# Redesigning a minibinder against a Planctomycetales acyltransferase

The surface this binder covers is a stretch of short strands and loops at the C-terminal end of the target chain, which comes from acyl-[acyl-carrier-protein]--UDP-N-acetylglucosamine O-acyltransferase of Planctomycetales and may represent just one domain. The binder is a 93-residue miniprotein.

Target sequence: MATYIADSAVVDPRAEIAEDVHIGPFCVIGPHVTIGRGTRLENSVTVMGHVTIGEENHLFPHTVIGGHPGS

Starting binder: GELLTAEEAKEKIKEIYKENYGKEPKVEIEKEENGFYIVIEMSENGSKANFFLRKPKKGKSNFIKTYLDEEEGRYLIIEVKNDKLIVEQKRDD

Backbone model:
């Protein structure tokens, strides 16, 4: 299965997205993110900062991973 | 790394977050046959993470690795191994 990235998702071109990944609507993926094979990100997931997500994981809507929490 | 139960992993996550962000998150971890549901919520206006880490097939890895301090190379890793969790704060070499 090929990787799917919703039209409304913003995925930085420097991000490393493996095969069979699903990136749902309104996701935001930063430049220093790696996402392993088969991982599913549902709608409105934000992954910023330096983050590596392994294989076949499932991130639920509105999840925020990485990035600086502000101060 | 040390293999942790869901309860031990929850406490470890709280400790690491407090050390790095100055306050404890709310943490919920539910063990299932095929993995762990994990919720980490700092506050109503802070970050919230809600995800399922699947128990890996032989020879594969299921984890989330995120940097806590990029200049020091310090990162958090949450990984499923067997029916337990590894939760560690580590540094790059």

The site runs roughly from target G49 to S71. Binder strand 3 makes backbone hydrogen bonds with target H58, F60 and V64, while strand 4 does the same with target H50, T52 and G54. Between them, side chains meet a hydrophobic patch that includes target I53 and L59, and helix 1 reaches target P69.

Every structure here, and every gain, loss or tie, is a computational estimate rather than a measurement. Each step alters the baseline, meaning the best design so far, and is compared with it.

## Step 1: A49N

The binder with A49N is predicted to bind less avidly than the baseline. Binder A49, in strand 3, only grazes target T63, V64 and I65. Asparagine reaches far enough to pack against I65, and a salt bridge appears between binder K57 and target E56. Those additions do not pay off, perhaps because a polar amide is costly to bury beside a hydrocarbon side chain. The alanine stays.

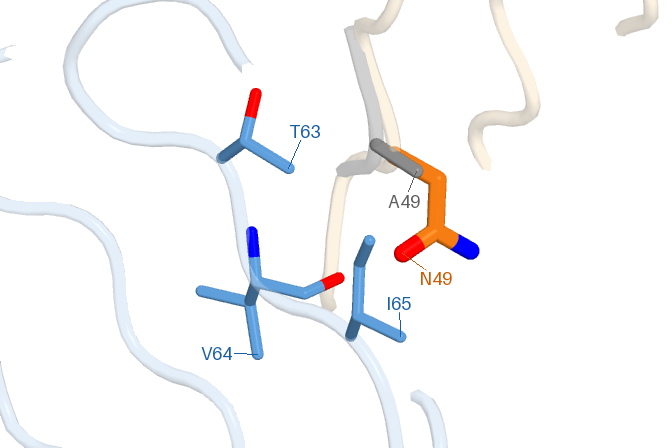
A49N beside target T63, V64 and I65, with the old side chain in gray, the new one in orange and target residues in blue. These views use one predicted model apiece and draw its polar contacts as dashes; the text counts only contacts that most of the models share.

## Step 2: F52T+I64Y

Following F52T+I64Y, predicted binding is sharply reduced. In the baseline, binder F52 in strand 3 pairs its backbone with target H58 and rests against target F60, while binder I64 in strand 4 packs against target I53. The variant cannot be placed reliably on the target, so there are no new contacts to read. Losing the ring or crowding I53 could each be responsible, and neither replacement is kept.

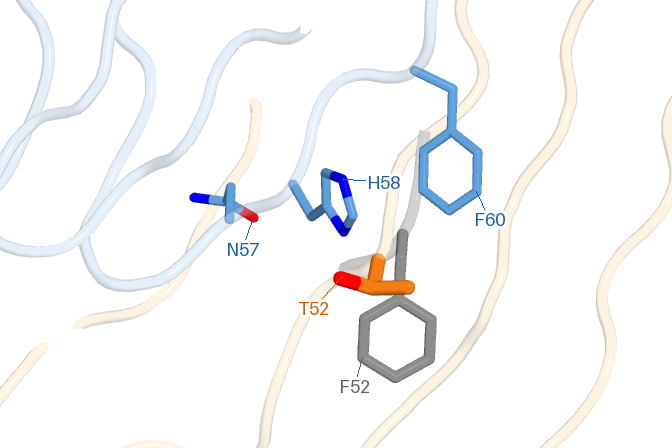
F52T with target N57, H58 and F60.

## Step 3: L53V

The L53V replacement is computed to be neutral for binding. This strand 3 position only brushes target N57, whether it holds leucine or valine. Shortening a side chain that contributes so little to the interface apparently costs little, and the baseline keeps its leucine.

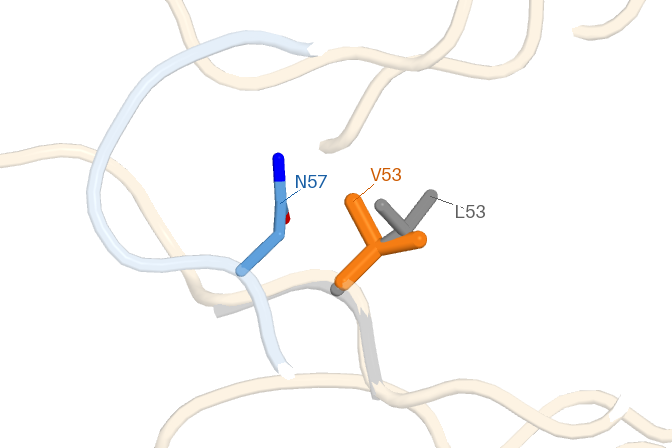
L53V near target N57.

## Step 4: S47R

Built from the baseline, the S47R variant is predicted to be the stronger binder. Serine at this strand 3 position packs only against target V64. Arginine keeps that contact, adds packing against target H68, and hydrogen-bonds to the backbone of target G66 and H68. Its length and its guanidinium donors probably suit a loop that offers backbone carbonyls beyond the reach of serine. S47R enters the baseline.

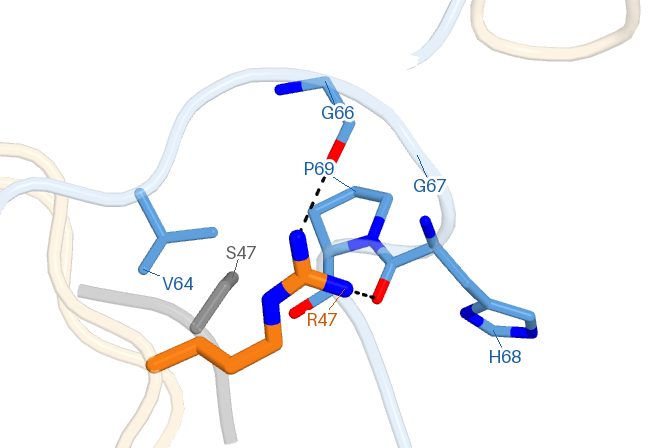
S47R with target V64 and the loop from G66 to P69.

## Step 5: F51S+Y67V

After F51S+Y67V, the binder is expected to show a large loss in affinity. Binder position 51, in strand 3, still touches target L59. Position 67, in strand 4, keeps its packing and backbone pairing with target H50, although binder E70 loses contact with that histidine. Serine offers L59 far less nonpolar surface than phenylalanine does, which is a plausible cause, but the valine could also contribute. Both are discarded.

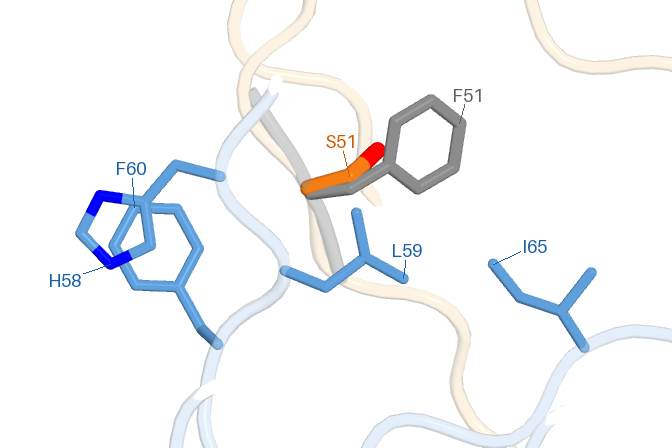
F51S among target H58, L59, F60 and I65.

## Step 6: F52W

Judged against the baseline, the F52W variant's modelled hold on the target is neither firmer nor looser. Tryptophan preserves the backbone pairing with target H58 and the packing on target F60, and its larger ring also lies against H58. Elsewhere, binder F63 gains contact with target G54, while binder R54 loses its hydrogen bond to the backbone of target E56. There seems to be room for a bigger aromatic, without net benefit, so F52 remains.

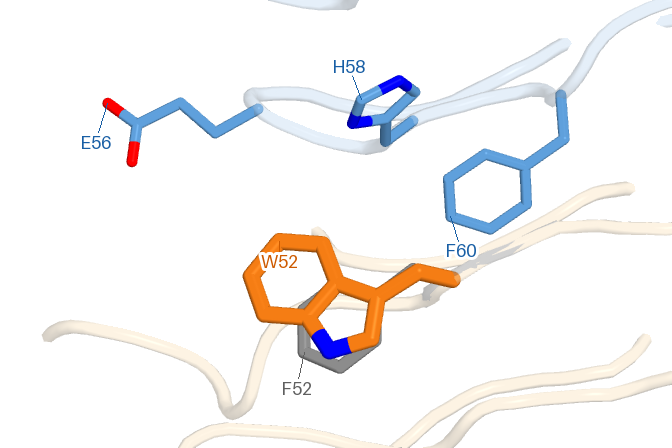
F52W with target E56, H58 and F60.

## Step 7: F52L+R54E

The binder with F52L+R54E is predicted to bind far less avidly than the baseline. Leucine retains the phenylalanine's contacts with target H58 and F60. Binder R54, further along strand 3, packs against target E56, hydrogen-bonds to its backbone, and uses its own backbone to bond with target N57. Glutamate gives up all of this and sets a negative charge beside E56.

The surroundings shift as well. Binder K57 bridges to target E56 and binder F63 gains contacts with target G54 and N57, while binder N62 and I64 let go of target N57 and I53, respectively. Charge repulsion is the likeliest explanation, though the leucine's share is unknown. The pair is dropped.

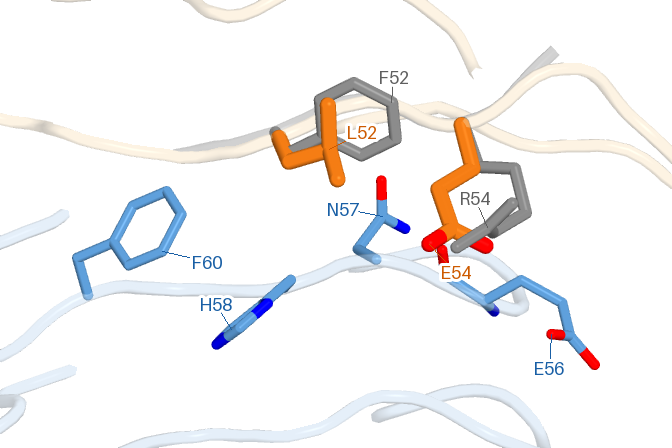
F52L+R54E with target E56, N57, H58 and F60.

## Step 8: F51L

Following F51L, predicted binding is essentially unaltered. Leucine packs against target L59 as phenylalanine does. Nearby, binder S61 pairs its backbone with target E55 and binder F63 meets target G54, while binder N62 loses its hydrogen bond to target N57. This suggests that a sizeable hydrophobic side chain is enough at position 51, aromatic or not. The baseline keeps F51.

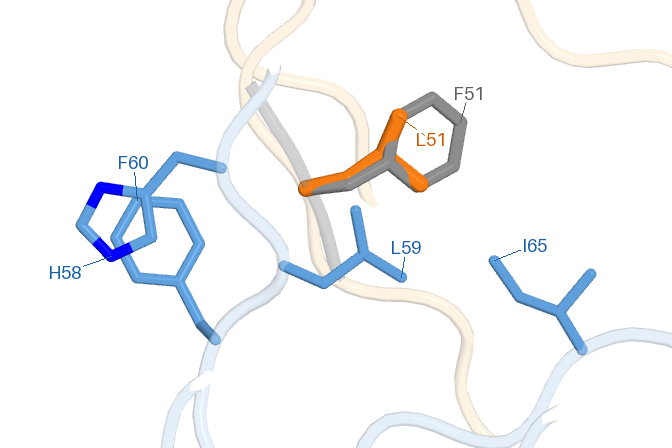
F51L among target H58, L59, F60 and I65.

## Step 9: Y67E

The Y67E replacement is computed to be neutral for binding. Glutamate keeps the tyrosine's backbone pairing and packing with target H50, adds hydrogen bonds to that histidine and its backbone, and touches target G49. The new polar contacts may simply offset the lost ring and the cost of stripping water from a carboxylate. Y67 is retained.

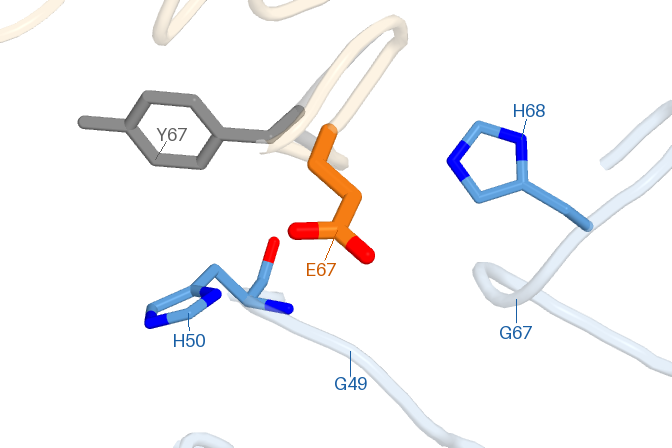
Y67E with target G49, H50, G67 and H68.

## Step 10: R54L

Built from the baseline, the R54L variant is predicted to be much the weaker binder. Leucine barely reaches target E56 and N57, so the arginine's packing and hydrogen bonds disappear, and a new contact between binder F63 and target G54 does not compensate. Since leucine is uncharged, avoiding repulsion is evidently not enough here. The acidic loop probably needs a long, positive partner, and R54L is set aside.

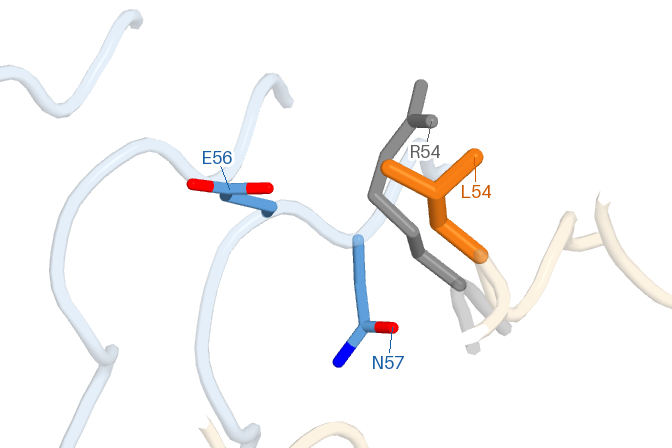
R54L beside target E56 and N57.

## Step 11: Y21R+R54Y

After Y21R+R54Y, the binder is expected to show a large loss in affinity. Binder Y21, in helix 1, lies against target P69 and G70, whereas arginine only skims target H68, G70 and S71. Tyrosine at binder position 54 likewise makes only glancing contact with target E56, N57 and H58, and binder R47 loses its hydrogen bond to the backbone of target G66. The result fits a need for positive charge at 54, but with two regions disturbed the blame cannot be divided. Neither replacement goes forward.

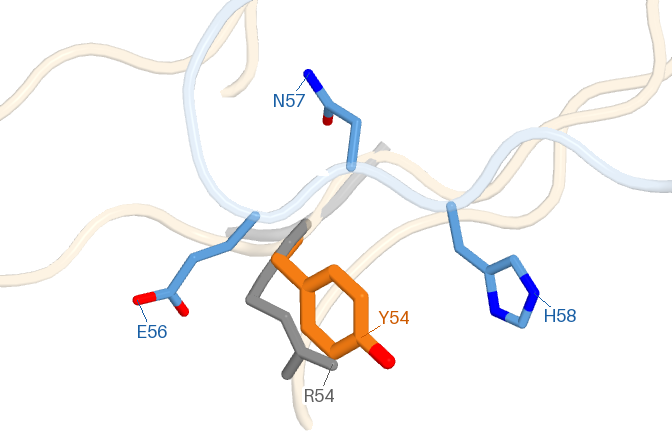
R54Y with target E56, N57 and H58.

## Step 12: K48E

Judged against the baseline, the K48E variant's modelled hold is looser. This strand 3 residue pairs with target V64 through its backbone, and glutamate does so just as lysine does. Binder K57 even gains a salt bridge to target E56, so the contacts do not explain the loss. Longer-range repulsion from a target chain with more acidic than basic residues is one possibility. K48 stays.

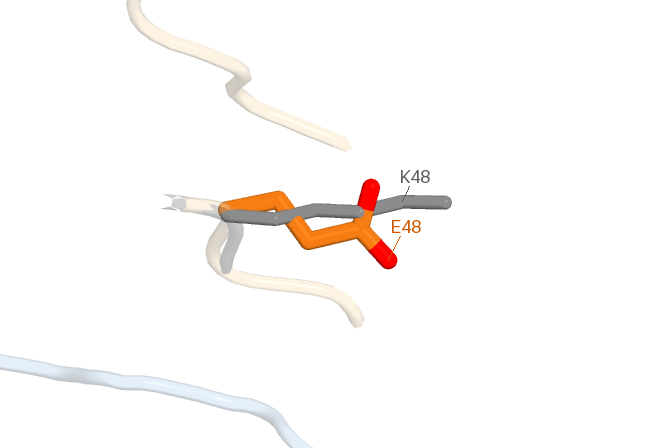
K48E, with no target residue close enough to be drawn.

## Step 13: R54K

The binder with R54K is predicted to bind more avidly than the baseline. Lysine keeps the packing against target E56 and the backbone hydrogen bond to target N57, and trades the arginine's bond to the E56 backbone for a salt bridge with its carboxylate. Both residues are long and positive, unlike glutamate, leucine and tyrosine, but lysine appears to place its charge better. R54K joins S47R in the baseline.

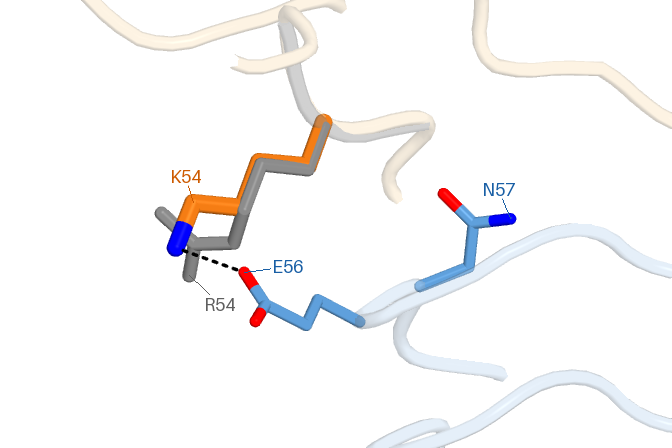
R54K beside target E56 and N57.

## Step 14: R47Y+K65Q

Following R47Y+K65Q, predicted binding is reduced. Tyrosine at binder position 47 packs against target V64 and P69 but lacks the arginine's hydrogen bond to the backbone of target G66. Binder Y21 and M42 also lose contact with target G70. In strand 4, glutamine keeps the lysine's backbone pairing with target T52. The visible damage clusters around the target's terminal loop, which points toward R47Y, although K65Q also removes a positive charge and cannot be cleared. Both are dropped.

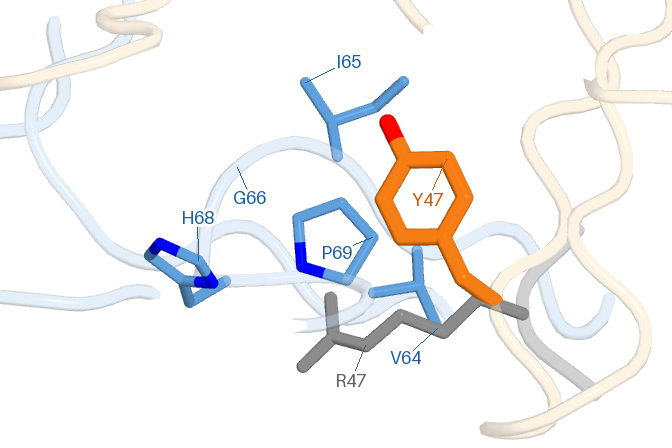
R47Y with target V64, I65, G66, H68 and P69.

## Step 15: N50V

The N50V replacement is computed to hurt binding badly. Like asparagine, valine at this strand 3 position packs against target F60 and makes backbone hydrogen bonds to target F60 and T63. The only contact lost is between binder M42 and target G70, which hardly explains so large an effect. A branched, nonpolar side chain may fit the local strand geometry less well, but that is conjecture. N50 is kept.

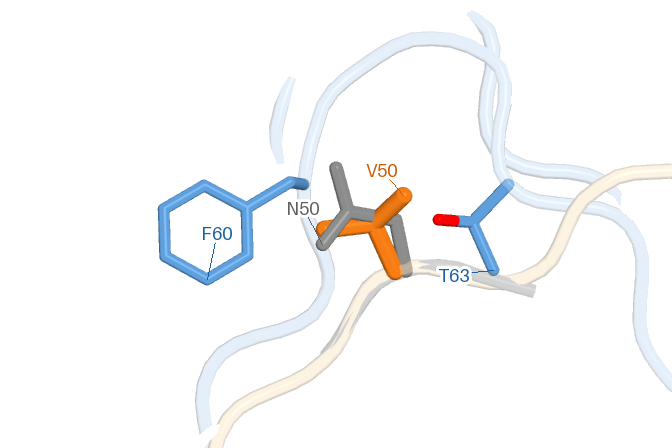
N50V with target F60 and T63.

## Step 16: F51K

Built from the baseline, the F51K variant is predicted to be by far the weaker binder. Phenylalanine packs against target L59, whereas the lysine variant yields no trustworthy bound arrangement. Burying a charge in this hydrophobic patch is probably the trouble, consistent with the tie for leucine and the loss for the pair containing serine. F51 stays.

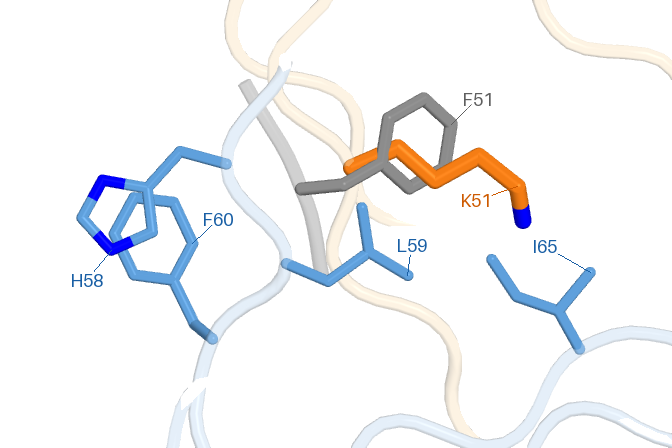
F51K laid onto the earlier design's pose, with target H58, L59, F60 and I65.

## Step 17: Y21F

After Y21F, the binder is expected to match the baseline in affinity. Phenylalanine in helix 1 lies against target P69 and G70 just as tyrosine does. The ring therefore seems to supply the contact, with little help from the hydroxyl. The baseline keeps Y21.

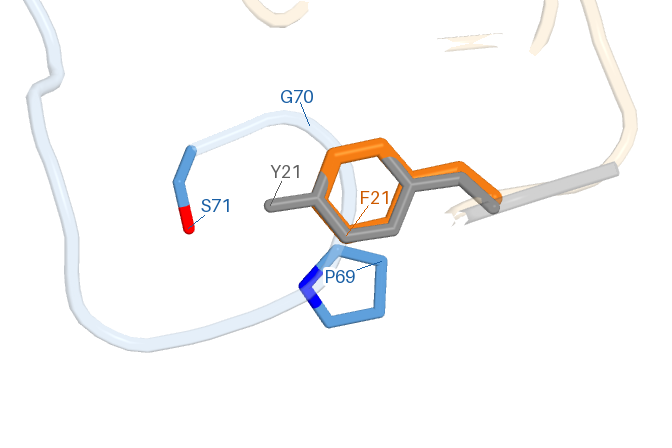
Y21F with target P69, G70 and S71.

## Step 18: Y17K+F63D

Judged against the baseline, the Y17K+F63D variant's modelled hold is firmer. Binder Y17, in helix 1, has no consistent contact with the target, while lysine hydrogen-bonds to the backbone of target S71. In strand 4, aspartate gives up the phenylalanine's packing on target T52 but keeps the backbone pairing with target G54, and binder T66 now packs against target V51. The gain could come from the new anchor at the chain's end, from strand 4 settling differently, or from both. The two replacements are carried forward together.

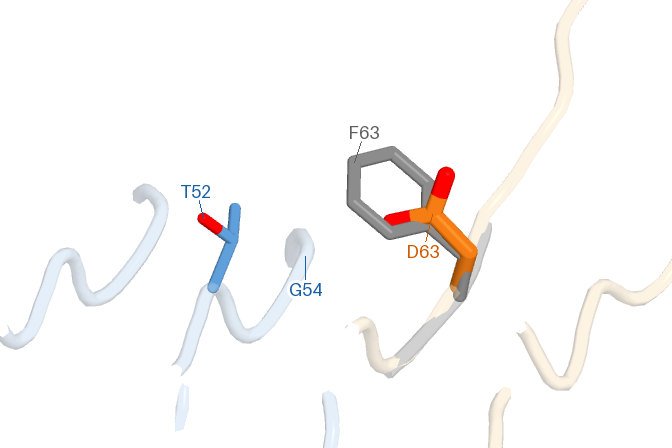
F63D with target T52 and G54.

## The final design

The best design of the run is Y17K+S47R+R54K+F63D. Its interface is modelled with confidence, and it is predicted to bind far more strongly than the starting design.

Final binder: GELLTAEEAKEKIKEIKKENYGKEPKVEIEKEENGFYIVIEMSENGRKANFFLKKPKKGKSNDIKTYLDEEEGRYLIIEVKNDKLIVEQKRDD

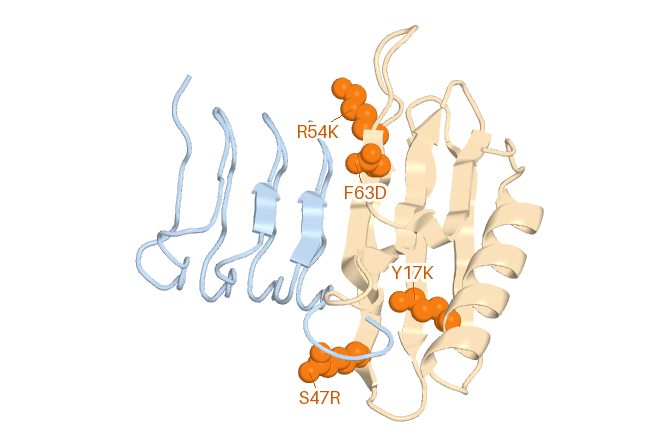
The whole final complex, with the target in pale blue, the binder in pale orange and side chains that differ from the start as orange spheres.

## What this target wants from a binder

The predictions favor a binder whose strands 3 and 4 pair with the target's backbone, through binder positions 48, 50 and 52 on one side and 63, 65 and 67 on the other. Between them, position 51 should present a sizeable hydrophobic side chain, phenylalanine or leucine, to target L59. Phenylalanine and tryptophan serve equally at 52 against target F60, and asparagine is strongly preferred to valine at 50. Binder I64, against target I53, is prudent to keep, though it is never tested alone.

At the edges, the predictions favor long, basic side chains. Binder position 54 needs a positive charge facing target E56, with lysine ahead of arginine, and arginine at 47 reaches the loop around target G66 and H68. Either tyrosine or phenylalanine at binder position 21 covers target P69 and G70, while positions 53 and 67 tolerate valine and glutamate, respectively. Binder K17 and D63 are supported only as a pair.

The replacements to avoid are lysine at binder position 51, uncharged or acidic residues at 54, valine at 50, asparagine at 49 and glutamate at 48. Additional contacts alone are a poor guide, since several variants gain them with no improvement in predicted binding.